Q: A tryptophan sits on a helix of this bacterial YCII-related domain-containing protein, with glutamates to one side and a lysine to the other. How do changes to a 68-residue minibinder affect its fit to this target?

The target sequence is: MTRYLISFNDGAMDHIPAAEMPDVGKASHEVVQEAVNAGVWVFGGGLERQRASVVATDGTVTDGPYPETKEVVGGFAVVDVATREEALVWAAKIAAGCRCAQEVRELMDDPETDAMLRAAAGR

The starting binder is: SRKEKLREALASLIRNFSKEVDGYIAAILELHAQGAPESDLKAVLKDFQQMAAENNKTAKEIEEALKQ

Predicted starting complex, target first:
């Protein structure tokens, strides 16, 4: 099983008329429910279009995004699936529901962090 | 109205596409469980991509008609 990040950039849904957004919301949540029912959904959601912040290693906080940022994440999902091909087909389902293209990236395995999360859930 | 019918047709197209996608996911899962080679999974993905391209063409036609 491998986790995949499926994401779209801020502004990718701007072509959708406001009157159609309730239909998009319904379609996208139906896809989420199907992914949950299939046992592949890990986490996800839309990001608020609020001001971003940049936190430096010394704790300094400044307004973001970085001034030259051209691609800002608008929303994302993480799915846990058996093959990359399955992830791409799930991404197409999300793309249709959201009416915008989705980028698909493989997450690195992190068995140490996974073990920490399992220990916390056991408490 | 004509625009309301077009919007409903687009929503229906997306729902129907989502149902077709379920079949491709099931096929990939079955082949994987059977230990099929990666080339078989990629062949299913390729068939899916062709179906998705045809669906997207129809969706774009509806979206363009909505602008008129």
């Amino acid at each position: 099983m491998t986790r995949y990040l499926i994401s779209f950039n801020d502004g990718a849904m701007d072509h959708i008329p406001a009157a159609e957004m309730p239909d998009v919301g319904k379609a996208s949540h139906e896809v989420v429910q199907e992914a949950v029912n299939a046992g592949v959904w890990v986490f996800g959601g839309g990001l608020e279009r609020q001001r971003a912040s940049v936190v430096a290693t010394d704790g300094t906080v400044t307004d973001g995004p970085y001034p030259e940022t051209k691609e800002v994440v608008g929303g994302f999902a993480v799915v846990d699936v058996a093959t990359r091909e399955e992830a791409l087909v799930w991404a197409a389902k999300i793309a249709a529901g959201c009416r915008c293209a989705q980028e698909v990236r493989e997450l690195m395995d992190d068995p140490e962090t996974d073990a920490m999360l399992r220990a916390a859930a056991g408490r | 109205s004509r625009k309301e019918k077009l919007r409903e047709a687009l929503a229906s197209l997306i729902r129907n596409f989502s149902k077709e996608v379920d079949g491709y996911i099931a096929a990939i899962l079955e082949l994987h469980a059977q230990g099929a080679p990666e080339s078989d999974l990629k062949a299913v993905l390729k068939d899916f991509q062709q179906m998705a391209a045809e669906n997207n063409k129809t969706a774009k036609e509806i979206e363009e008609a909505l602008k008129q």

A: The structures are models, and every effect on binding is a computed estimate that no experiment has tested. Each step changes the incumbent, meaning the best binder so far, and is compared with it.

Q: What do p.Ile25Leu and p.Leu29Arg in the binder's first helix do, together with p.Lys67Arg in its second?

A: They are predicted to stabilize the complex, and all three carry forward. The starting binder has no reliable placement on the target, whereas this variant does. Its Leu25 rests against target Val89, Trp90 and Lys93, a natural setting for a nonpolar side chain. Its Arg29 forms a salt bridge with target Glu86 and a hydrogen bond to the backbone of target Ala38, while its Arg67 has no lasting contact. That points to the first helix, though no change is tested alone.

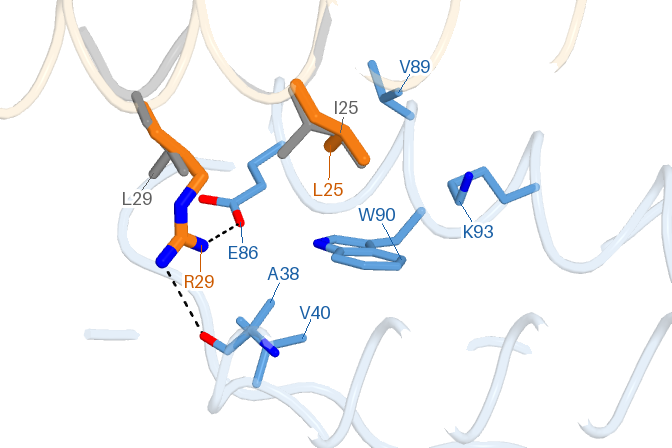
Binder changes p.Ile25Leu and p.Leu29Arg appear near target Ala38, Glu86, Val89, Trp90 and Lys93, with old side chains gray, new ones orange and target residues blue. Throughout, dashed lines are the polar contacts of just the one model drawn; the text counts only contacts that most of the models share.

Q: What about p.Asp22Trp, p.Ile28Asn and p.Leu45Glu?

A: Predicted binding is greatly reduced, so the incumbent stays. In the incumbent, binder Asp22 forms a salt bridge with target Lys93, binder Ile28 lies against target Glu85 and Glu86, and binder Leu45, on the second helix, meets target Glu85 and Leu88. The variant cannot be placed with confidence. Losing a charge pair and making two nonpolar contacts polar could each contribute.

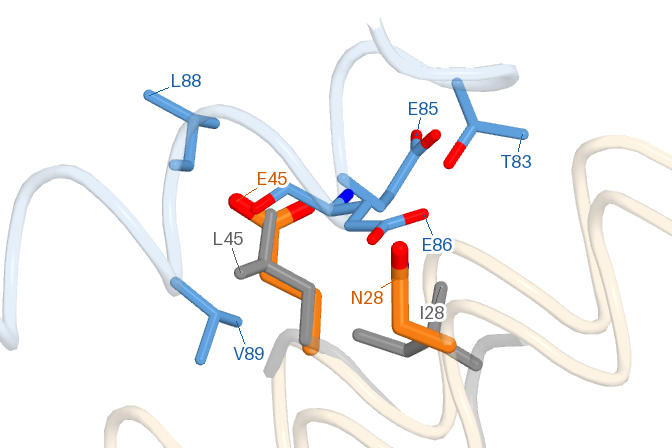
Binder changes p.Leu45Glu and p.Ile28Asn are overlaid on the incumbent's pose beside target Glu85, Glu86 and Leu88.

Q: How do p.Ser18Tyr, p.Ile28Arg and p.Leu45Asp fare?

A: This set is predicted to destabilize the complex severely, leaving no dependable arrangement. Binder Ser18, which only grazes target Lys93, becomes a bulky ring, while binder Ile28 and Leu45 become charged. Arginine might seem suited to target Glu85 and Glu86, but any benefit it offers cannot be separated from the other changes.

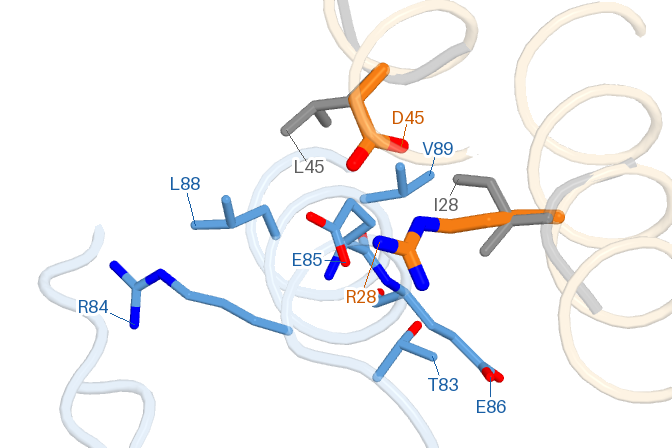
Binder changes p.Ile28Arg and p.Leu45Asp are laid onto the incumbent's pose near target Glu85, Glu86 and Leu88.

Q: And p.Leu45Lys alone?

A: Predicted binding is sharply reduced, and the binder has no well-defined position. Lysine could in principle pair with target Glu85, but the leucine it replaces also touches target Leu88. The likely lesson is that this spot needs nonpolar packing more than an opposite charge.

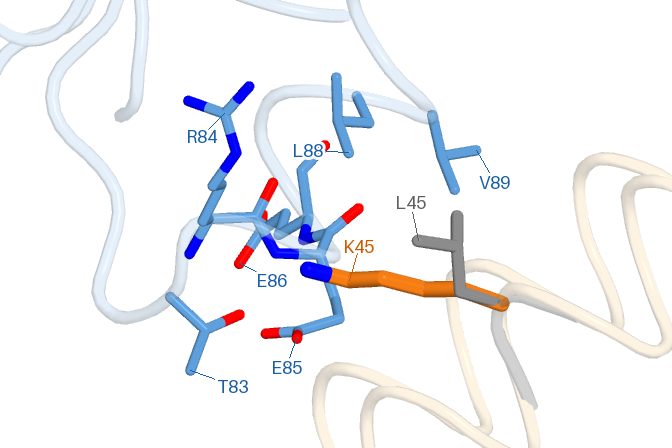
Binder change p.Leu45Lys is superimposed on the incumbent's pose by target Glu85, Leu88 and Val89.

Q: What does p.Leu45Val do?

A: It is predicted to destabilize the complex, though less than lysine does, so leucine stays. Binder Val45 still meets target Glu85 but no longer reaches target Leu88. Valine seems to have suitable chemistry and too little length.

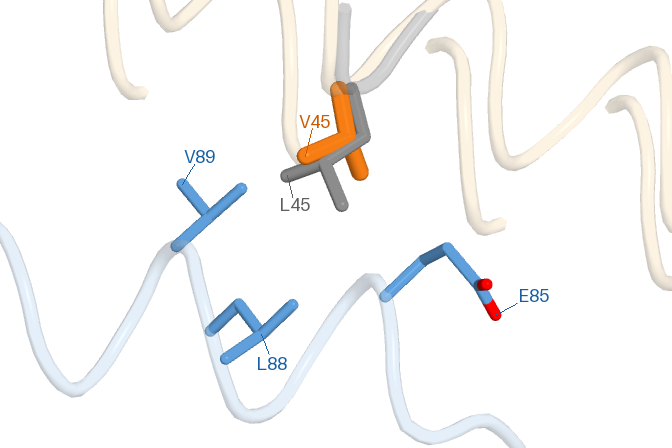
Binder change p.Leu45Val is shown with target Glu85, Leu88 and Val89.

Q: What follows from p.Ser18Asn with p.Leu25Glu?

A: Predicted binding is greatly improved, and this variant becomes the incumbent. Binder Asn18 now sits against target Lys93, which serine only brushed. Binder Glu25 keeps leucine's contacts with target Val89 and Trp90, but loses target Lys93 and brings a negative charge near target Glu86. Elsewhere, binder Phe17 settles onto target Ala92 and Ala96, and binder Leu10 onto target Arg99, while binder Arg29 loses its salt bridge.

The charges alone look unfavorable, so the gain may come from broader seating of the first helix. Neither change can take the credit separately.

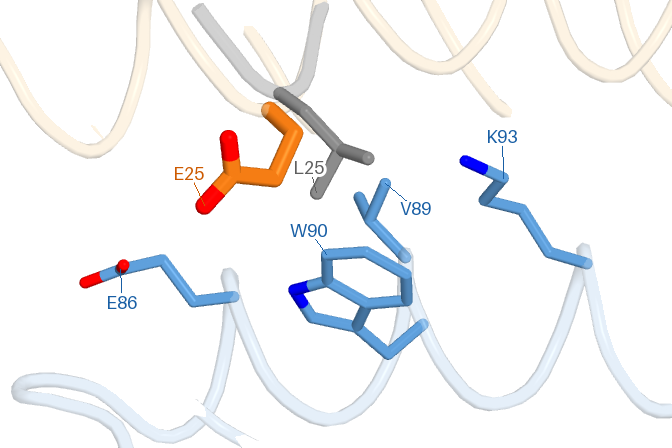
Binder change p.Leu25Glu is shown among target Glu86, Val89, Trp90 and Lys93.

Q: How does the second helix take p.Glu38Asp, p.Lys42Arg and p.Leu66Phe?

A: Together they are predicted to destabilize the complex heavily, and no trustworthy placement remains. In the incumbent, binder Glu38 lies near the like charge of target Glu85, binder Lys42 leans on that same glutamate, and binder Leu66 skims target Glu20. Two of the changes preserve charge and the third alters a marginal contact, so the contacts do not explain so large a loss.

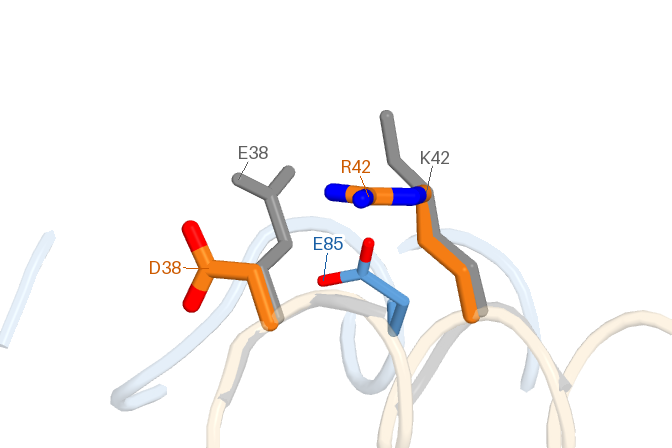
Binder changes p.Lys42Arg and p.Glu38Asp appear beside target Glu85.

Q: What happens with p.Arg7Asp, p.Phe17Met and p.Glu25Ile?

A: Predicted binding is much reduced. Binder Ile25 covers target Glu86, Val89 and Trp90 without glutamate's like charge, and binder Arg29 makes its salt bridge and backbone hydrogen bond again. However, binder Met17 loses the ring's hold on target Ala92 and Ala96, and binder Asp7 lacks arginine's light touch on target Ala19, Glu20 and Asp23, an acidic patch that could repel it. Binder Leu10, Asn18 and Val21 lose contacts too. Gains at one end of the helix apparently fail to offset losses along the rest.

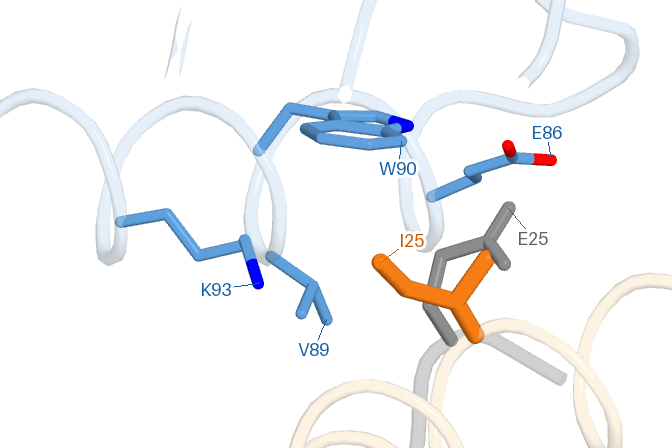
Binder change p.Glu25Ile is drawn with target Glu86, Val89, Trp90 and Lys93.

Q: And p.Phe17Ile with p.Glu25Lys?

A: The pair is predicted to destabilize the complex strongly, leaving the binder's position uncertain. Lysine would remove the like-charge pairing with target Glu86, but branched isoleucine may cover target Ala92 and Ala96 less well than a flat ring. This step cannot show which change is responsible.

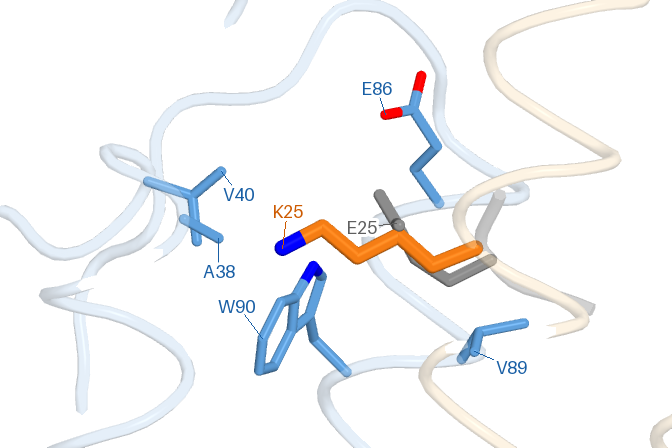
Binder change p.Glu25Lys is overlaid on the incumbent's pose near target Glu86, Val89 and Trp90.

Q: What comes of p.Asn18Tyr, p.Glu25Asn and p.Leu41Thr?

A: Predicted binding is reduced by a wide margin, with no reliable arrangement to inspect. The step disturbs binder Asn18 on target Lys93, binder Glu25 on target Val89 and Trp90, and binder Leu41 on target Thr83 and Glu85. Tyrosine may crowd its site, and asparagine may be too short to stand in for glutamate.

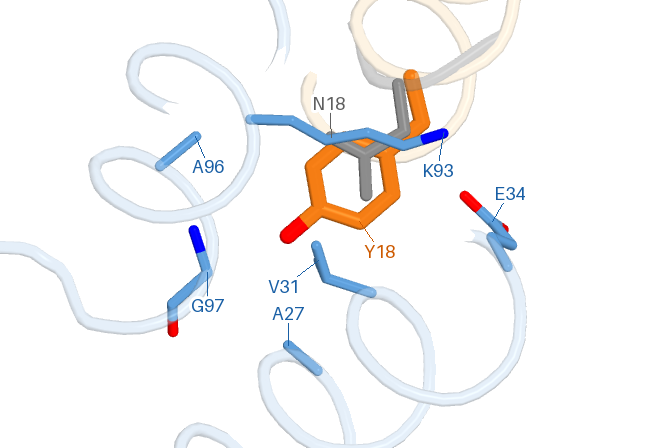
Binder change p.Asn18Tyr appears with target Val31, Glu34, Lys93 and Ala96.

Q: What is the effect of p.Val21Ile?

A: This single change is predicted to destabilize the complex severely. Binder Val21, in the first helix, fits against target Val89 and Lys93, and with isoleucine no convincing placement emerges. Only one carbon is added, which suggests that there is very little spare room here.

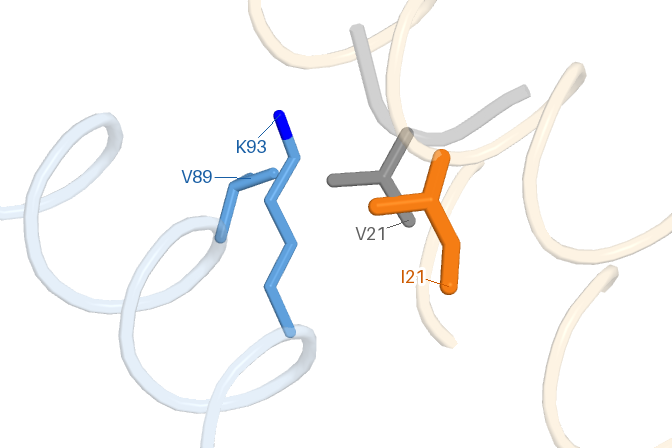
Binder change p.Val21Ile is shown against target Val89 and Lys93.

Q: How about p.Leu41Ser?

A: Predicted binding is essentially unchanged, and the incumbent keeps its leucine. Binder Ser41 retains the contact with target Glu85 and gives up target Thr83, so that second contact appears dispensable. This tolerance hints that p.Leu41Thr is not the main problem in its own step.

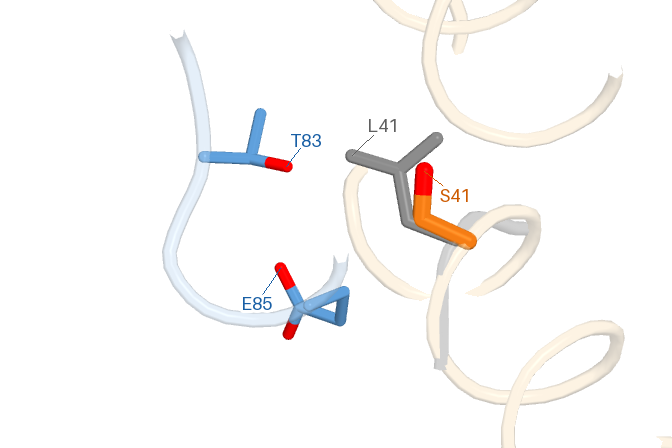
Binder change p.Leu41Ser is drawn beside target Thr83 and Glu85.

Q: What do p.His32Asp, p.Lys42Glu and p.Ala59Arg bring?

A: They leave predicted binding greatly reduced and the binder without a settled position. In the incumbent, binder His32 lies on target Ala82 and Thr83, binder Lys42 lies on target Glu85, and binder Ala59 has no consistent partner. Two new acids near an already acidic stretch could cause repulsion, although the arginine cannot be ruled out.

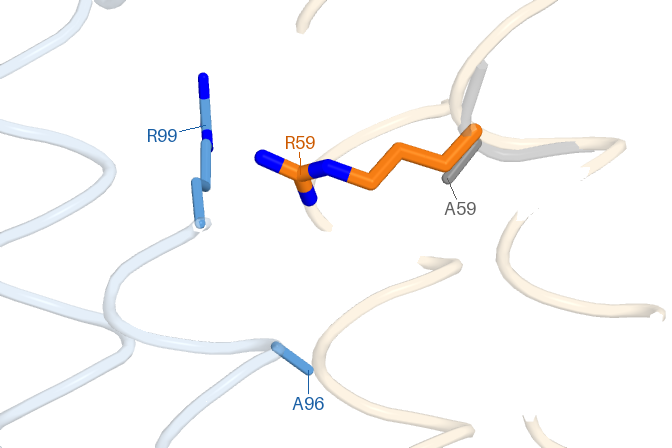
Binder change p.Ala59Arg is laid onto the incumbent's pose near target Ala96 and Arg99.

Q: And p.Phe17Asp with p.Glu38His?

A: These are predicted to destabilize the complex greatly, and the variant's placement is unresolved. Histidine removes a negative charge near target Glu85, but aspartate puts a short, charged group where the ring covers target Ala92 and Ala96. Alanines offer a charge nothing in exchange for the water it sheds, which may account for the loss.

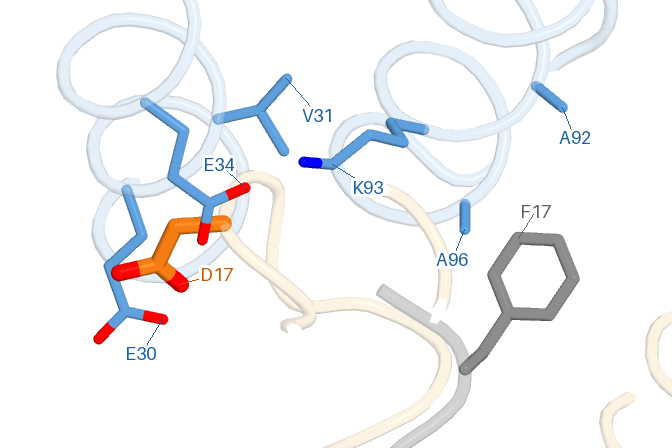
Binder change p.Phe17Asp is superimposed on the incumbent's pose with target Glu34, Ala92, Lys93 and Ala96.

Q: How do p.Phe17Trp, p.Asn18Tyr and p.Leu66His compare with the incumbent?

A: Predicted binding is steeply reduced, and no dependable pose results. Binder Leu66 hardly meets target Glu20, so suspicion falls on the two enlarged neighbors facing target Ala92, Lys93 and Ala96. Crowding is plausible, and every variant with binder Tyr18 fares poorly, though it always comes with other changes.

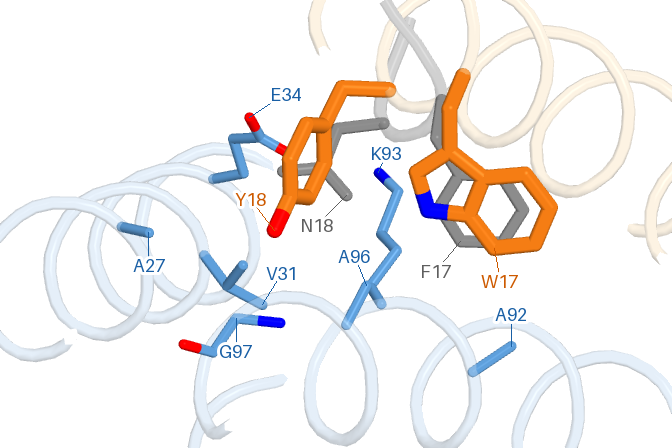
Binder changes p.Asn18Tyr and p.Phe17Trp appear with target Glu34, Ala92, Lys93 and Ala96.

Q: What does p.Val21Ala do?

A: It is predicted to stabilize the complex and is carried forward. Binder Ala21 still touches target Lys93 but lets go of target Val89. Binder Arg7 gains a hydrogen bond to the backbone of target Ala19, while binder Leu10 leaves target Arg99. Alanine ranks above valine and valine far above isoleucine, suggesting that a small side chain lets the helix seat more comfortably.

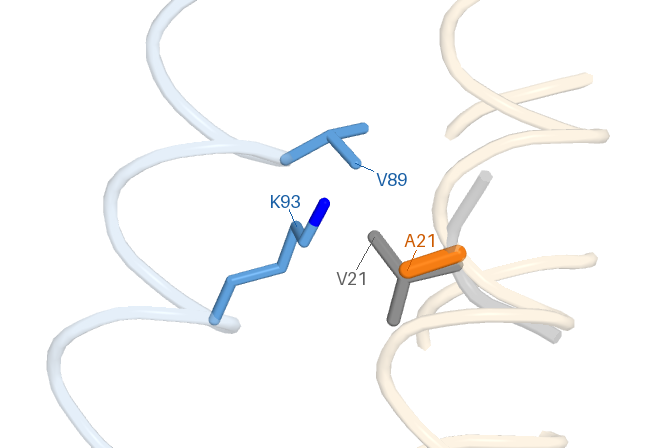
Binder change p.Val21Ala is shown against target Val89 and Lys93.

Q: Where does that leave the design?

A: This incumbent is the best overall, with predicted binding greatly improved over the start. It carries p.Ser18Asn, p.Val21Ala, p.Ile25Glu, p.Leu29Arg and p.Lys67Arg.

Its sequence is: SRKEKLREALASLIRNFNKEADGYEAAIRELHAQGAPESDLKAVLKDFQQMAAENNKTAKEIEEALRQ

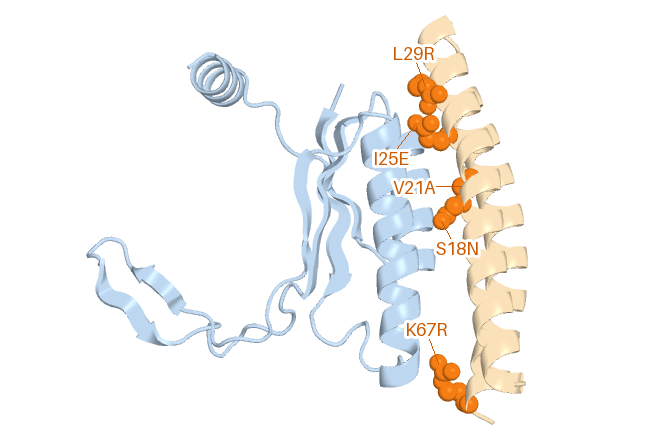
The whole final complex shows the target in pale blue and the binder in pale orange, with side chains that differ from the start as orange spheres.

Q: What does this target want from a binder?

A: The predictions favor two helices fitted closely against the target helix that bears Trp90. The firmest evidence comes from single changes, which favor a small residue at binder position 21 and a nonpolar one at 45, long enough to reach target Leu88. Binder position 41 accepts either leucine or serine.

Combined changes give less direct support to binder Phe17 over target Ala92 and Ala96, a modestly sized binder Asn18 against target Lys93, and binder Glu25 across target Val89 and Trp90. In the final model, binder Ile28 and Arg29 lean on target Glu86, and binder Phe48 covers target Val89 and Ala92. Salt bridges join binder Asp22 to target Lys93, binder Arg7 to target Asp23, and binder Arg67 to target Glu20.

The predictions disfavor extra bulk at binder position 21 and a charged or shortened side chain at 45. Less certainly, they disfavor replacing binder Phe17, putting tyrosine at 18 or making 28 polar. Several like-charge pairs persist in the best design, so shape appears a better guide to this surface than charge matching alone.